The binder covered a mixed surface of archease from an unclassified Acidobacteriota: one face of an acidic helix, with the strands and loops on either side of it. The starting design was a three-helix minibinder of 71 residues. All structures here were modelled, and the effect of each sequence change was inferred from a prediction of the interface, not measured.

Target sequence: MPFRFIDHTGDVGFELEGGTLAELLSEAVAAFACTLTDRERLGSAESRELELAAPAPDLLLHALLEELLYLFERDGFLAREGRMELAGERPWRLRARLAGECRDPQRLPLKLLVKGITYHQLAVAERDGGFHGRVLLDI

Starting binder: VADESEELKALLKALKELYLALEEAPDEEEQREIAREIREVMNIAYDLDKDYSYEWRRFIFRIYREEERRQ

Predicted structure:
């Protein structure tokens, strides 16, 4: 399973797995969508492109999730999926191609209202020949 | 609140200094340590004011041009 939900007093989160860092970041997009709505009903006719940079993989994961939350708060846009291209490690540079839709509240009700992406227990580590990530959300 | 504003200003100054240090870091170990310190500063800012912390993160960690065009 590419991600697993974490239940925590007052917070929700998820753990992520990927064979590469880029795959882990793609799974973060899917996990975030599943957190907010019924991802199986989320369309992919609209797109967004992002360019992000961060000094470490855990901060890159956090920046991606914050940008996803921001796009939702500003435009109502929810990404169903994302394709990730990484370049360099000084800093880590990410180009993300997101496919999704701007949410119609009647068709796609929210499961959760996410207030923020915390830094608490934020981690990305290599293990077992791949990458593991962990992030907690403020609800 | 005045005390929180001064605390946030100090965090901004610290963050700017950490980014300058990152540009001059000699190796990966120094880069990882500076990144850890950046994470600590951002965690403190998040706890003080989520909206303020979010603005800082957008400014420092993300490509701001797309967000500015959409305003």
């Amino acid at each position: 399973m590419p991600f697993r939900f974490i239940d925590h007093t007052g917070d929700v989160g998820f753990e992520l797995e990927g064979g590469t860092l880029a795959e882990l970041l793609s799974e973060a997009v899917a996990a975030f969508a599943c957190t907010l709505t019924d991802r199986e009903r989320l369309g992919s006719a609209e797109s967004r492109e992002l360019e992000l940079a961060a000094p470490a993989p855990d901060l890159l994961l956090h920046a991606l999730l914050e940008e996803l939350l921001y796009l939702f708060e500003r435009d109502g846009f929810l990404a169903r999926e994302g394709r990730m291209e990484l370049a360099g490690e000084r800093p880590w540079r990410l180009r993300a191609r997101l496919a999704g839709e701007c949410r119609d509240p009647q068709r796609l009700p929210l499961k959760l209202l996410v207030k923020g992406i915390t830094y608490h227990q934020l981690a990305v580590a290599e293990r077992d020949g791949g990458f593991h990530g962990r992030v907690l959300l403020d609800i | 609140v005045a005390d929180e504003s001064e605390e946030l200003k100090a965090l901004l100054k610290a963050l700017k200094e950490l980014y300058l240090a990152l540009e001059e870091a000699p190796d990966e170990e120094e880069q990882r340590e500076i990144a850890r310190e950046i994470r600590e500063v951002m965690n403190i800012a998040y706890d003080l004011d989520k909206d303020y912390s979010y603005e800082w993160r957008r400014f420092i960690f993300r490509i701001y041009r797309e967000e500015e065009r959409r305003q």

The binder's second helix ran from target P55 to target Y119, and its third lay against the acidic helix. Every replacement was made in the binder, on the best design so far, and judged against that design.

## Variant 1

In Y46→F/Y54→I/R62→E, Y46 had lain along target G116 to Y119 and hydrogen-bonded to target D138. Y54 had rested on target E66 and Y70, and R62 had no partner. Predicted affinity dropped sharply, and the binder could not be placed reliably. Phenylalanine lacks the hydroxyl for D138, a plausible cause, though Y54 lost its ring at the same time.

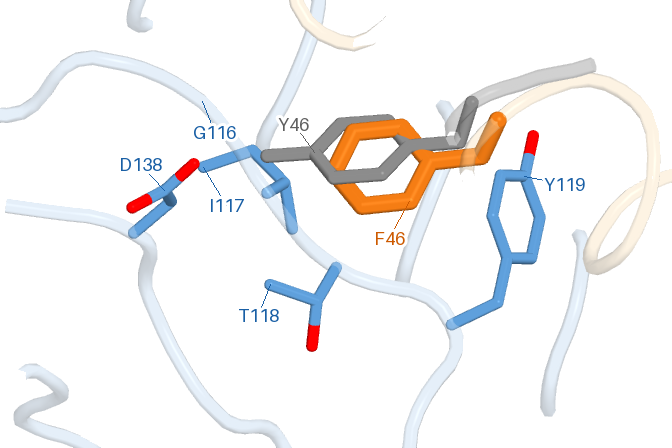
Y46→F laid onto the earlier pose near target G116 to Y119 and D138, with the old side chain gray, the new one orange and target residues blue. Each close-up shows one of several predicted models, with close polar atoms joined by dashes; the text follows the consensus of the predictions, so the two can differ.

## Variant 2

Of the residues replaced in F61→S/R62→K/I63→V/R70→V, only F61 had touched the target, at A54 and A63. The set was predicted to be harmless. None of the new side chains made a lasting contact, so the F61 ring appeared dispensable.

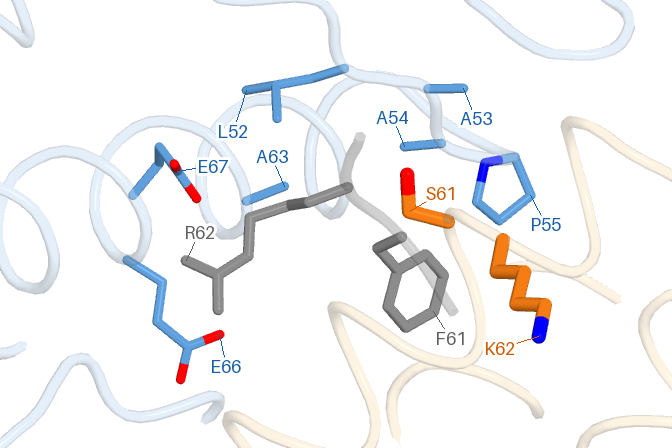
F61→S/R62→K near target A54 and A63.

## Variant 3

Q31→M/I38→D/K50→P/R58→Y removed the salt bridge from K50 to target D138. Q31 had grazed target E89 and R90, I38 target P55 and L59, and R58 target Y70. This was predicted to be very harmful, and no dependable pose emerged. Proline cannot hydrogen-bond to D138, and aspartate at 38 brings charge to a hydrophobic spot; either could have mattered.

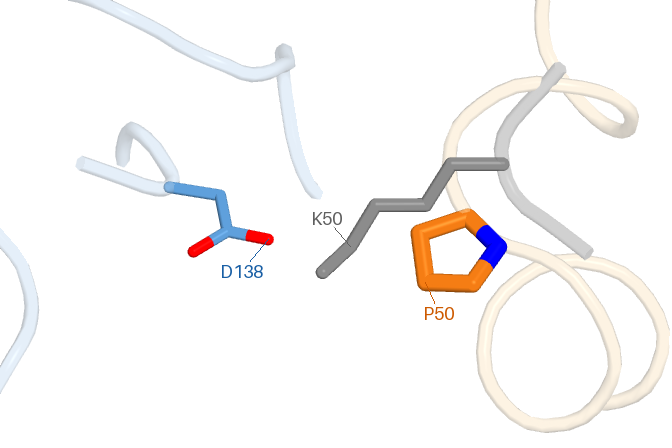
K50→P laid onto the earlier pose beside target D138.

## Variant 4

K50→H/Y54→R changed the lysine paired with target D138 and the tyrosine lying on target E66 and Y70. The variant was predicted to bind more tightly and became the best design so far. H50 leaned on target K115 and hydrogen-bonded to its backbone, while R54 formed a salt bridge with target E73, although binder R57 lost its bridge to target E66. Arginine suits this acidic helix, but the two contributions could not be separated.

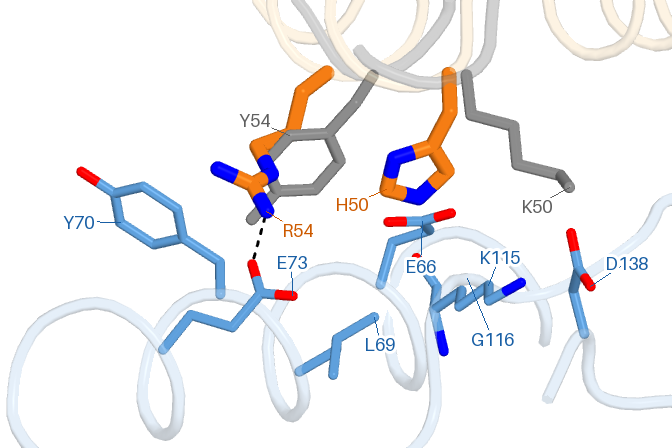
K50→H/Y54→R with target E66, Y70, E73, K115 and D138.

## Variant 5

R39→F/Y46→I/E67→S altered Y46, beside target Y119 and D138, along with R39, which lay on target L59 and hydrogen-bonded to the backbone of target L122. Binder E67 had paired with target R93. The predicted complex was severely destabilized, with no settled arrangement. None of the new residues could be expected to reproduce the old polar contacts.

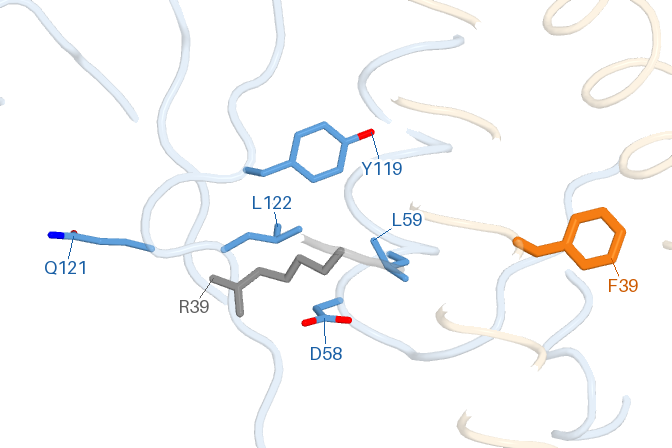
R39→F laid onto the earlier pose near target D58, L59 and L122.

## Variant 6

Y46→S/Y64→H took the tyrosines off target G116 to Y119 and target A53, respectively. The pair was expected to reduce affinity greatly, and the binder's position became uncertain. Serine has a hydroxyl, but probably neither the reach for target D138 nor the bulk to cover the neighbouring segment.

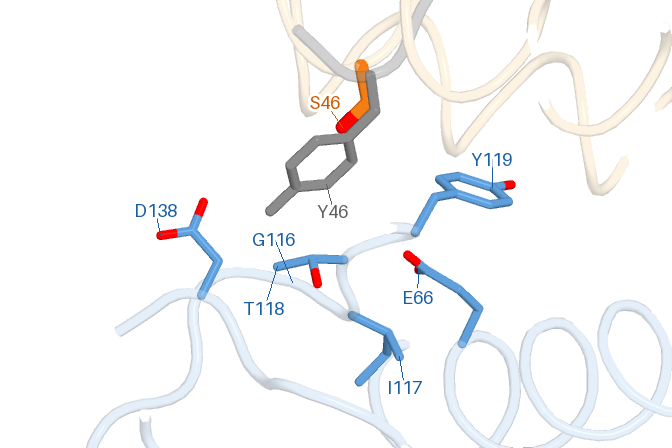
Y46→S with target G116 to Y119 and D138.

## Variant 7

Before A25→S/A35→T/M42→L/Y64→F, the backbone of A25 hydrogen-bonded to target R90, while A35, M42 and Y64 touched target P55, Y119 and A53, respectively. Weaker binding was predicted. L42 added target L59 and F64 added target A54 and P91, but T35 only brushed P55, and binder Q31 lost a hydrogen bond to the backbone of target E89. These mixed changes did not identify a cause.

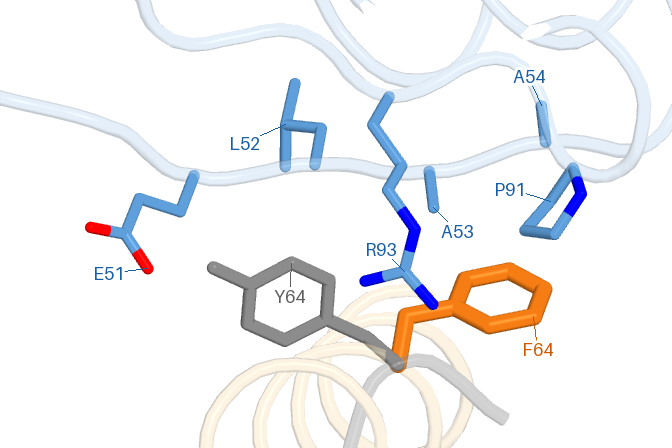
Y64→F near target A53, A54 and P91.

## Variant 8

E23→A/R39→N/R57→N shortened R39, which had contacted target L59 and L122, and R57, which had skimmed target A63 and E66. E23 had no partner. The replacements were predicted to destabilize the complex badly, leaving no trustworthy pose. Losing two long, positive side chains over an acidic surface was the likely problem, and R39 had held the firmer contacts.

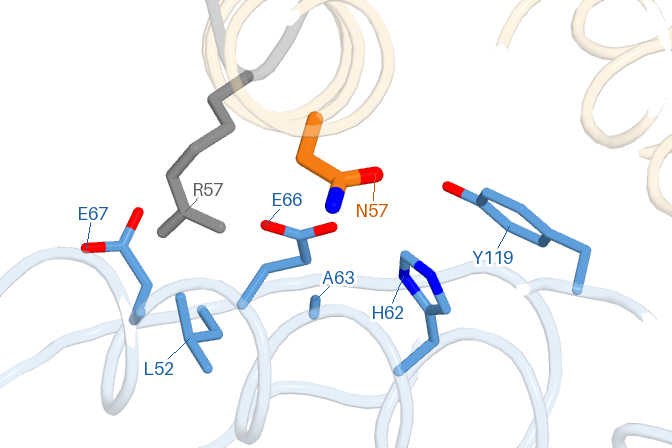
R57→N near target A63, E66 and E67.

## Variant 9

In Y19→E/A25→V/A35→L/E67→K, Y19 had been at the edge of target P55 and A35 against it, while A25 and E67 had bonded to target R90 and R93, respectively. Predicted affinity hardly moved. The binder shifted, L35 met target P55 and A56, and the other three made no persistent contact. Even reversing the charge at binder 67 was tolerated, suggesting that its salt bridge mattered little.

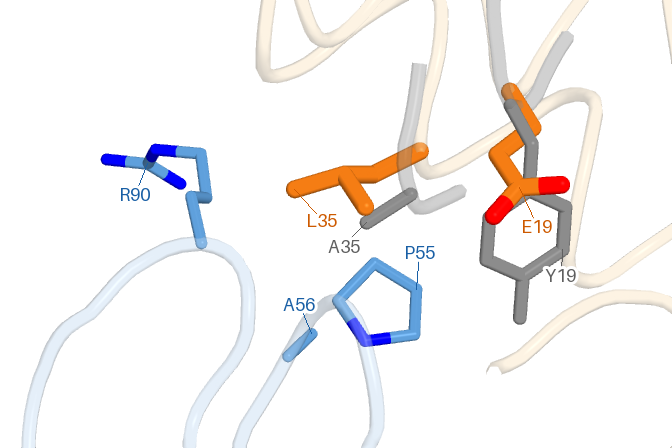
Y19→E/A35→L near target P55, A56 and R90.

## Variant 10

Y46→L/R54→K/E68→L/Q71→E changed Y46, at target Y119 and D138, and R54, paired with target E73. E68 had been near the like charge of target E51, and Q71 was free. The variant was predicted to bind far more weakly and could not be docked with any certainty. Lysine preserved the charge at 54, so suspicion fell mainly on the lost tyrosine.

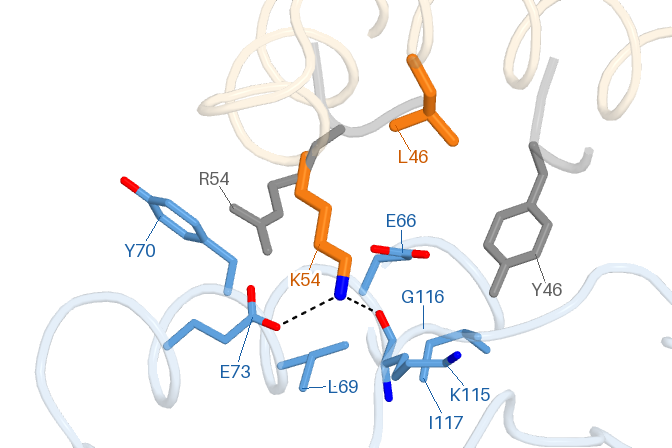
Y46→L/R54→K with target E73 and K115 to I117.

## Variant 11

A25→S/R57→V/E67→A involved the bonds from A25 to target R90 and from E67 to target R93, plus the light contact of R57 with target A63 and E66. No real change in affinity was expected. Both bonds disappeared, but V57 settled on target E66 and binder E28 paired with target R90. The tolerance at 57 pointed back to R39→N as the likelier trouble in variant 8.

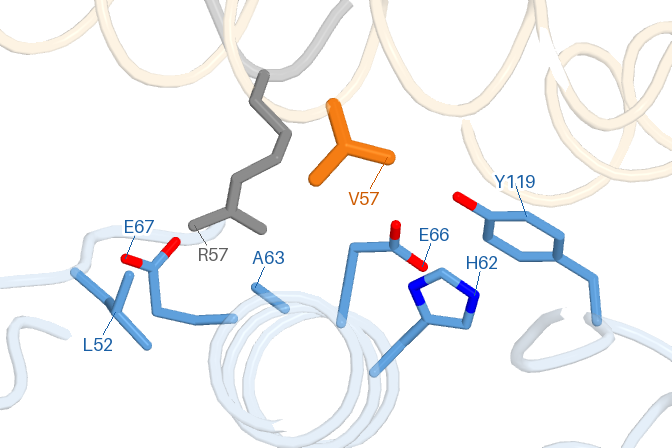
R57→V beside target A63, E66 and E67.

## Variant 12

M42→V/E67→A replaced the methionine against target Y119 and the glutamate paired with target R93. This was predicted to be highly harmful, and the model found no convincing placement. Since E67→A had just been tolerated, M42→V was the probable cause. Valine is short, branches close to the backbone and favors helices less, so it may have failed to reach Y119.

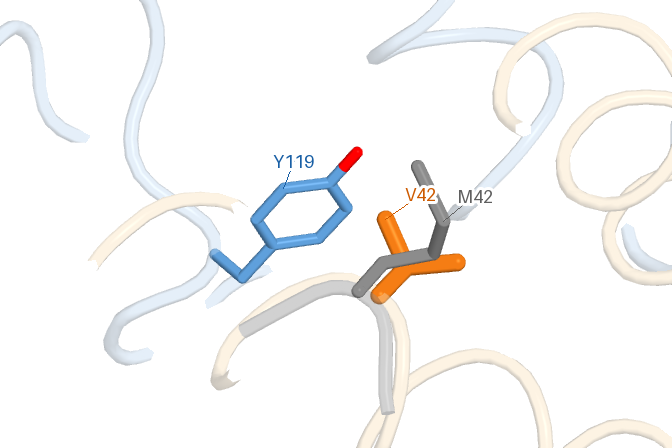
M42→V laid onto the earlier pose beside target Y119.

## Variant 13

A25→S/M42→L/N43→Q/Y46→S changed M42, N43 and Y46, all clustered on target Y119, and A25 at target R90. A large loss of affinity was predicted, with the pose unresolved. The first two replacements had kept a defined complex in variant 7, which again implicated Y46.

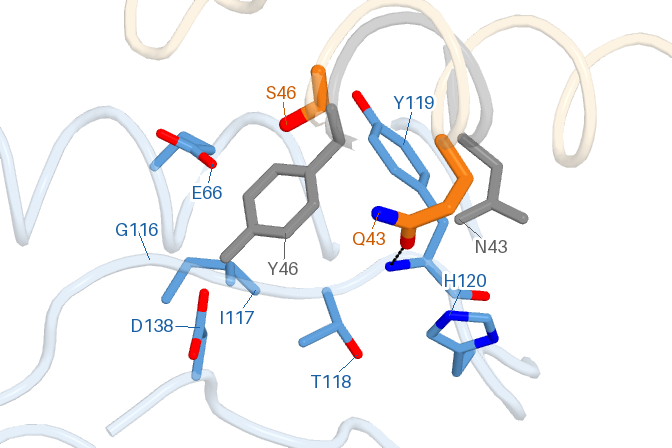
N43→Q/Y46→S with target G116 to H120 and D138.

## Variant 14

In L22→N/E67→S, the old residues had touched target P55 and R93, respectively. The pair was expected to reduce affinity. N22 scarcely reached the proline, and S67 had no partner. Given the earlier tolerance at 67, a small polar residue was probably a poor cover for the nonpolar ring of P55.

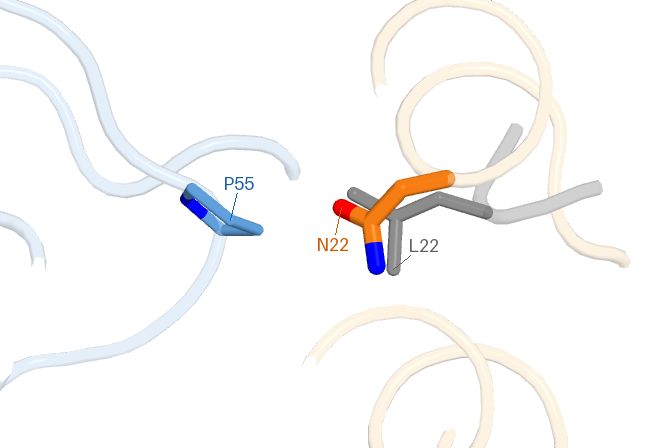
L22→N beside target P55.

## Variant 15

D3→S/L22→Y/N43→E replaced the unengaged D3, the leucine on target P55 and the asparagine on target Y119. The predicted effect was neutral. Y22 spanned target P55 and P91 and hydrogen-bonded to the P55 backbone, while E43 stayed on Y119. Lost contacts from binder Q31, I38 and Y46 may have offset any gain.

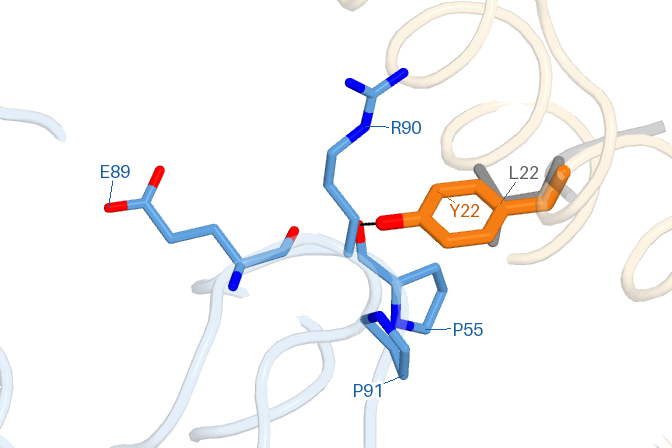
L22→Y with target P55, R90 and P91.

## Variant 16

L22→Y/R32→D/N43→K/Y64→H changed L22, N43 and Y64, on target P55, Y119 and A53, respectively, and R32, which had no steady partner. It was predicted to stabilize the complex and became the best design so far. Y22 covered target P55, R90 and P91, and both D32 and binder E28 formed salt bridges with R90. K43 remained on Y119, while H64 only grazed A53. Because L22→Y had appeared in a neutral variant, the charge reversal near R90 was an attractive explanation, though it was not isolated.

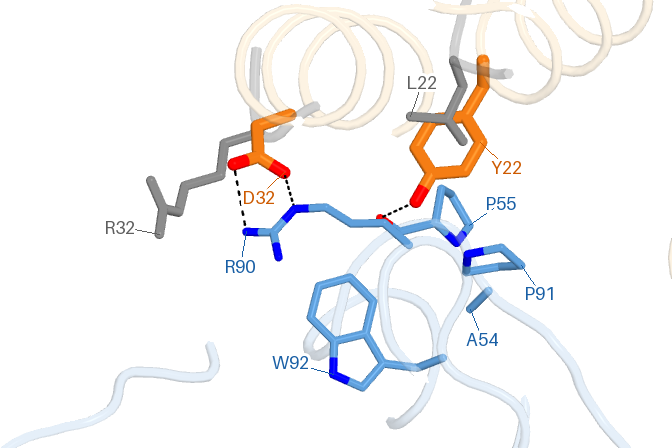
L22→Y/R32→D with target P55, R90 and P91.

## Variant 17

Before Q31→D/D32→W/R58→K, Q31 hydrogen-bonded to the backbone of target R90, D32 paired with its side chain, and R58 lay on target Y70. Much weaker binding was predicted. D31 took over the salt bridge, but the backbone bond vanished, W32 found no partner and K58 loosened on Y70. An acid near R90 was apparently not enough; its exact position may matter.

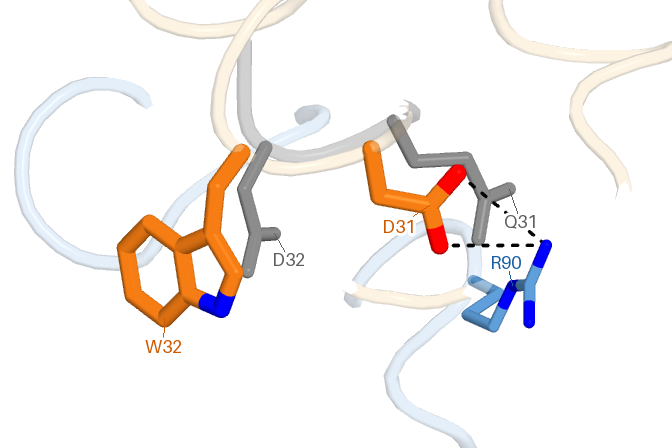
Q31→D/D32→W beside target R90.

## Variant 18

E28→P/A35→T/R62→E removed the salt bridge from E28 to target R90 and enlarged the alanine on target P55; R62 was unengaged. The combination was expected to enhance affinity and was carried forward. P28 lay against R90 with a backbone hydrogen bond, and T35 stayed on P55. The binder shifted, bringing its M42 onto target L59 and its Y52 into a hydrogen bond with target Y119, while E62 stayed free. Proline near the start of the helix may have steadied this seating, but no single replacement could be credited.

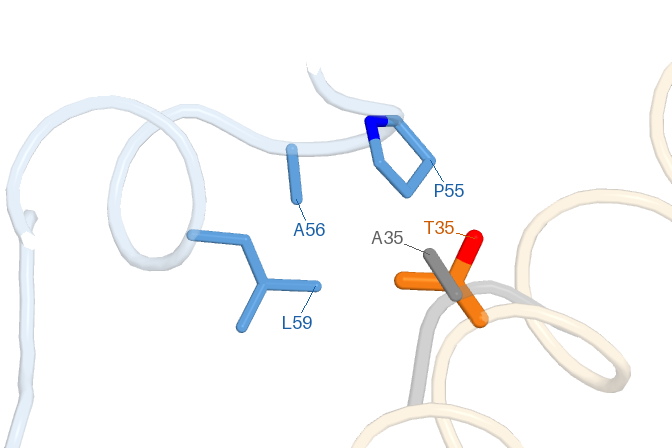
A35→T with target P55, A56 and L59.

## Variant 19

H50→W/R54→V replaced the histidine, by then hydrogen-bonded to target D138, and the arginine at target Y70 and E73. The change was predicted to be strongly harmful and was not kept. Neither new residue engaged the target, and the binder moved, its R57 taking over E73. Both positions seemed to need polar partners for the target's acids.

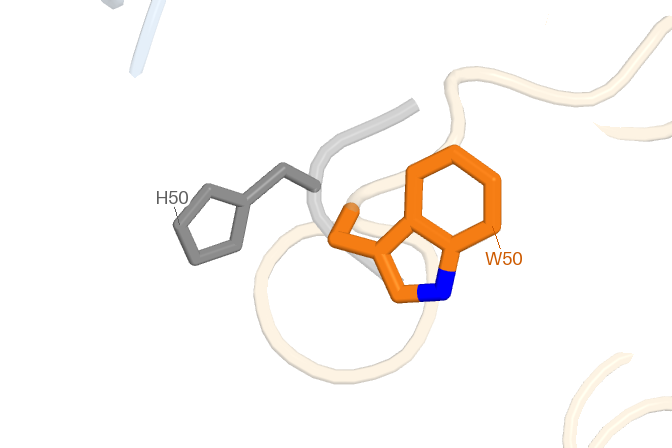
H50→W, with the old binder laid onto the new pose and no target residue close enough to draw.

## What the target wants

The best design overall was variant 18, which also carried the replacements of variants 4 and 16. It was predicted to bind far more tightly than the start, with a confidently modelled interface.

Final binder: VADESEELKALLKALKELYLAYEEAPDPEEQDEITREIREVMKIAYDLDHDYSREWRRFIFEIHREEERRQ

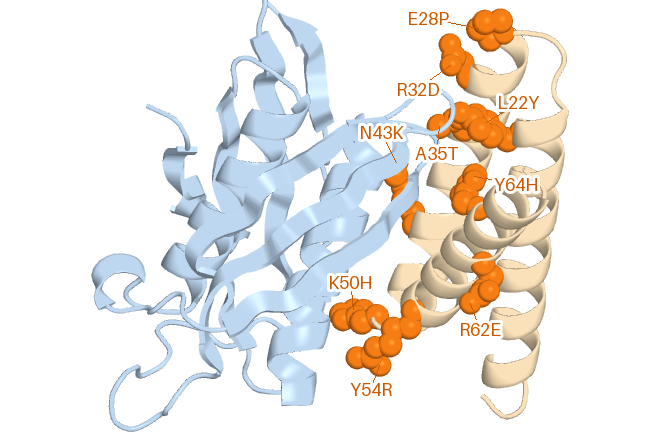
The final complex, with the target pale blue, the binder pale orange and side chains that differ from the start as orange spheres.

The predictions favored keeping the centre of the binder's second helix: tyrosine at 46 along target G116 to Y119 and bonded to D138, methionine at 42 on target L59 and Y119, and arginine at 39 by target D58 and L59. Every variant that replaced Y46 or R39 fared very poorly, although none changed either alone.

On one flank, they favored a hydrogen-bonding residue such as histidine at binder 50 for target D138, and arginine at 54 for target E73. On the other, they favored a large hydrophobic or aromatic residue at binder 22 over target P55, with P28, Q31 and D32 around target R90. Binder positions 57, 61, 62 and 67 were more forgiving.

The changes to avoid, by these predictions, were shrinking the side chains at binder 22, 39, 42 or 46, dropping the hydroxyl at 46, moving the acid from 32, and putting hydrophobic residues at both 50 and 54.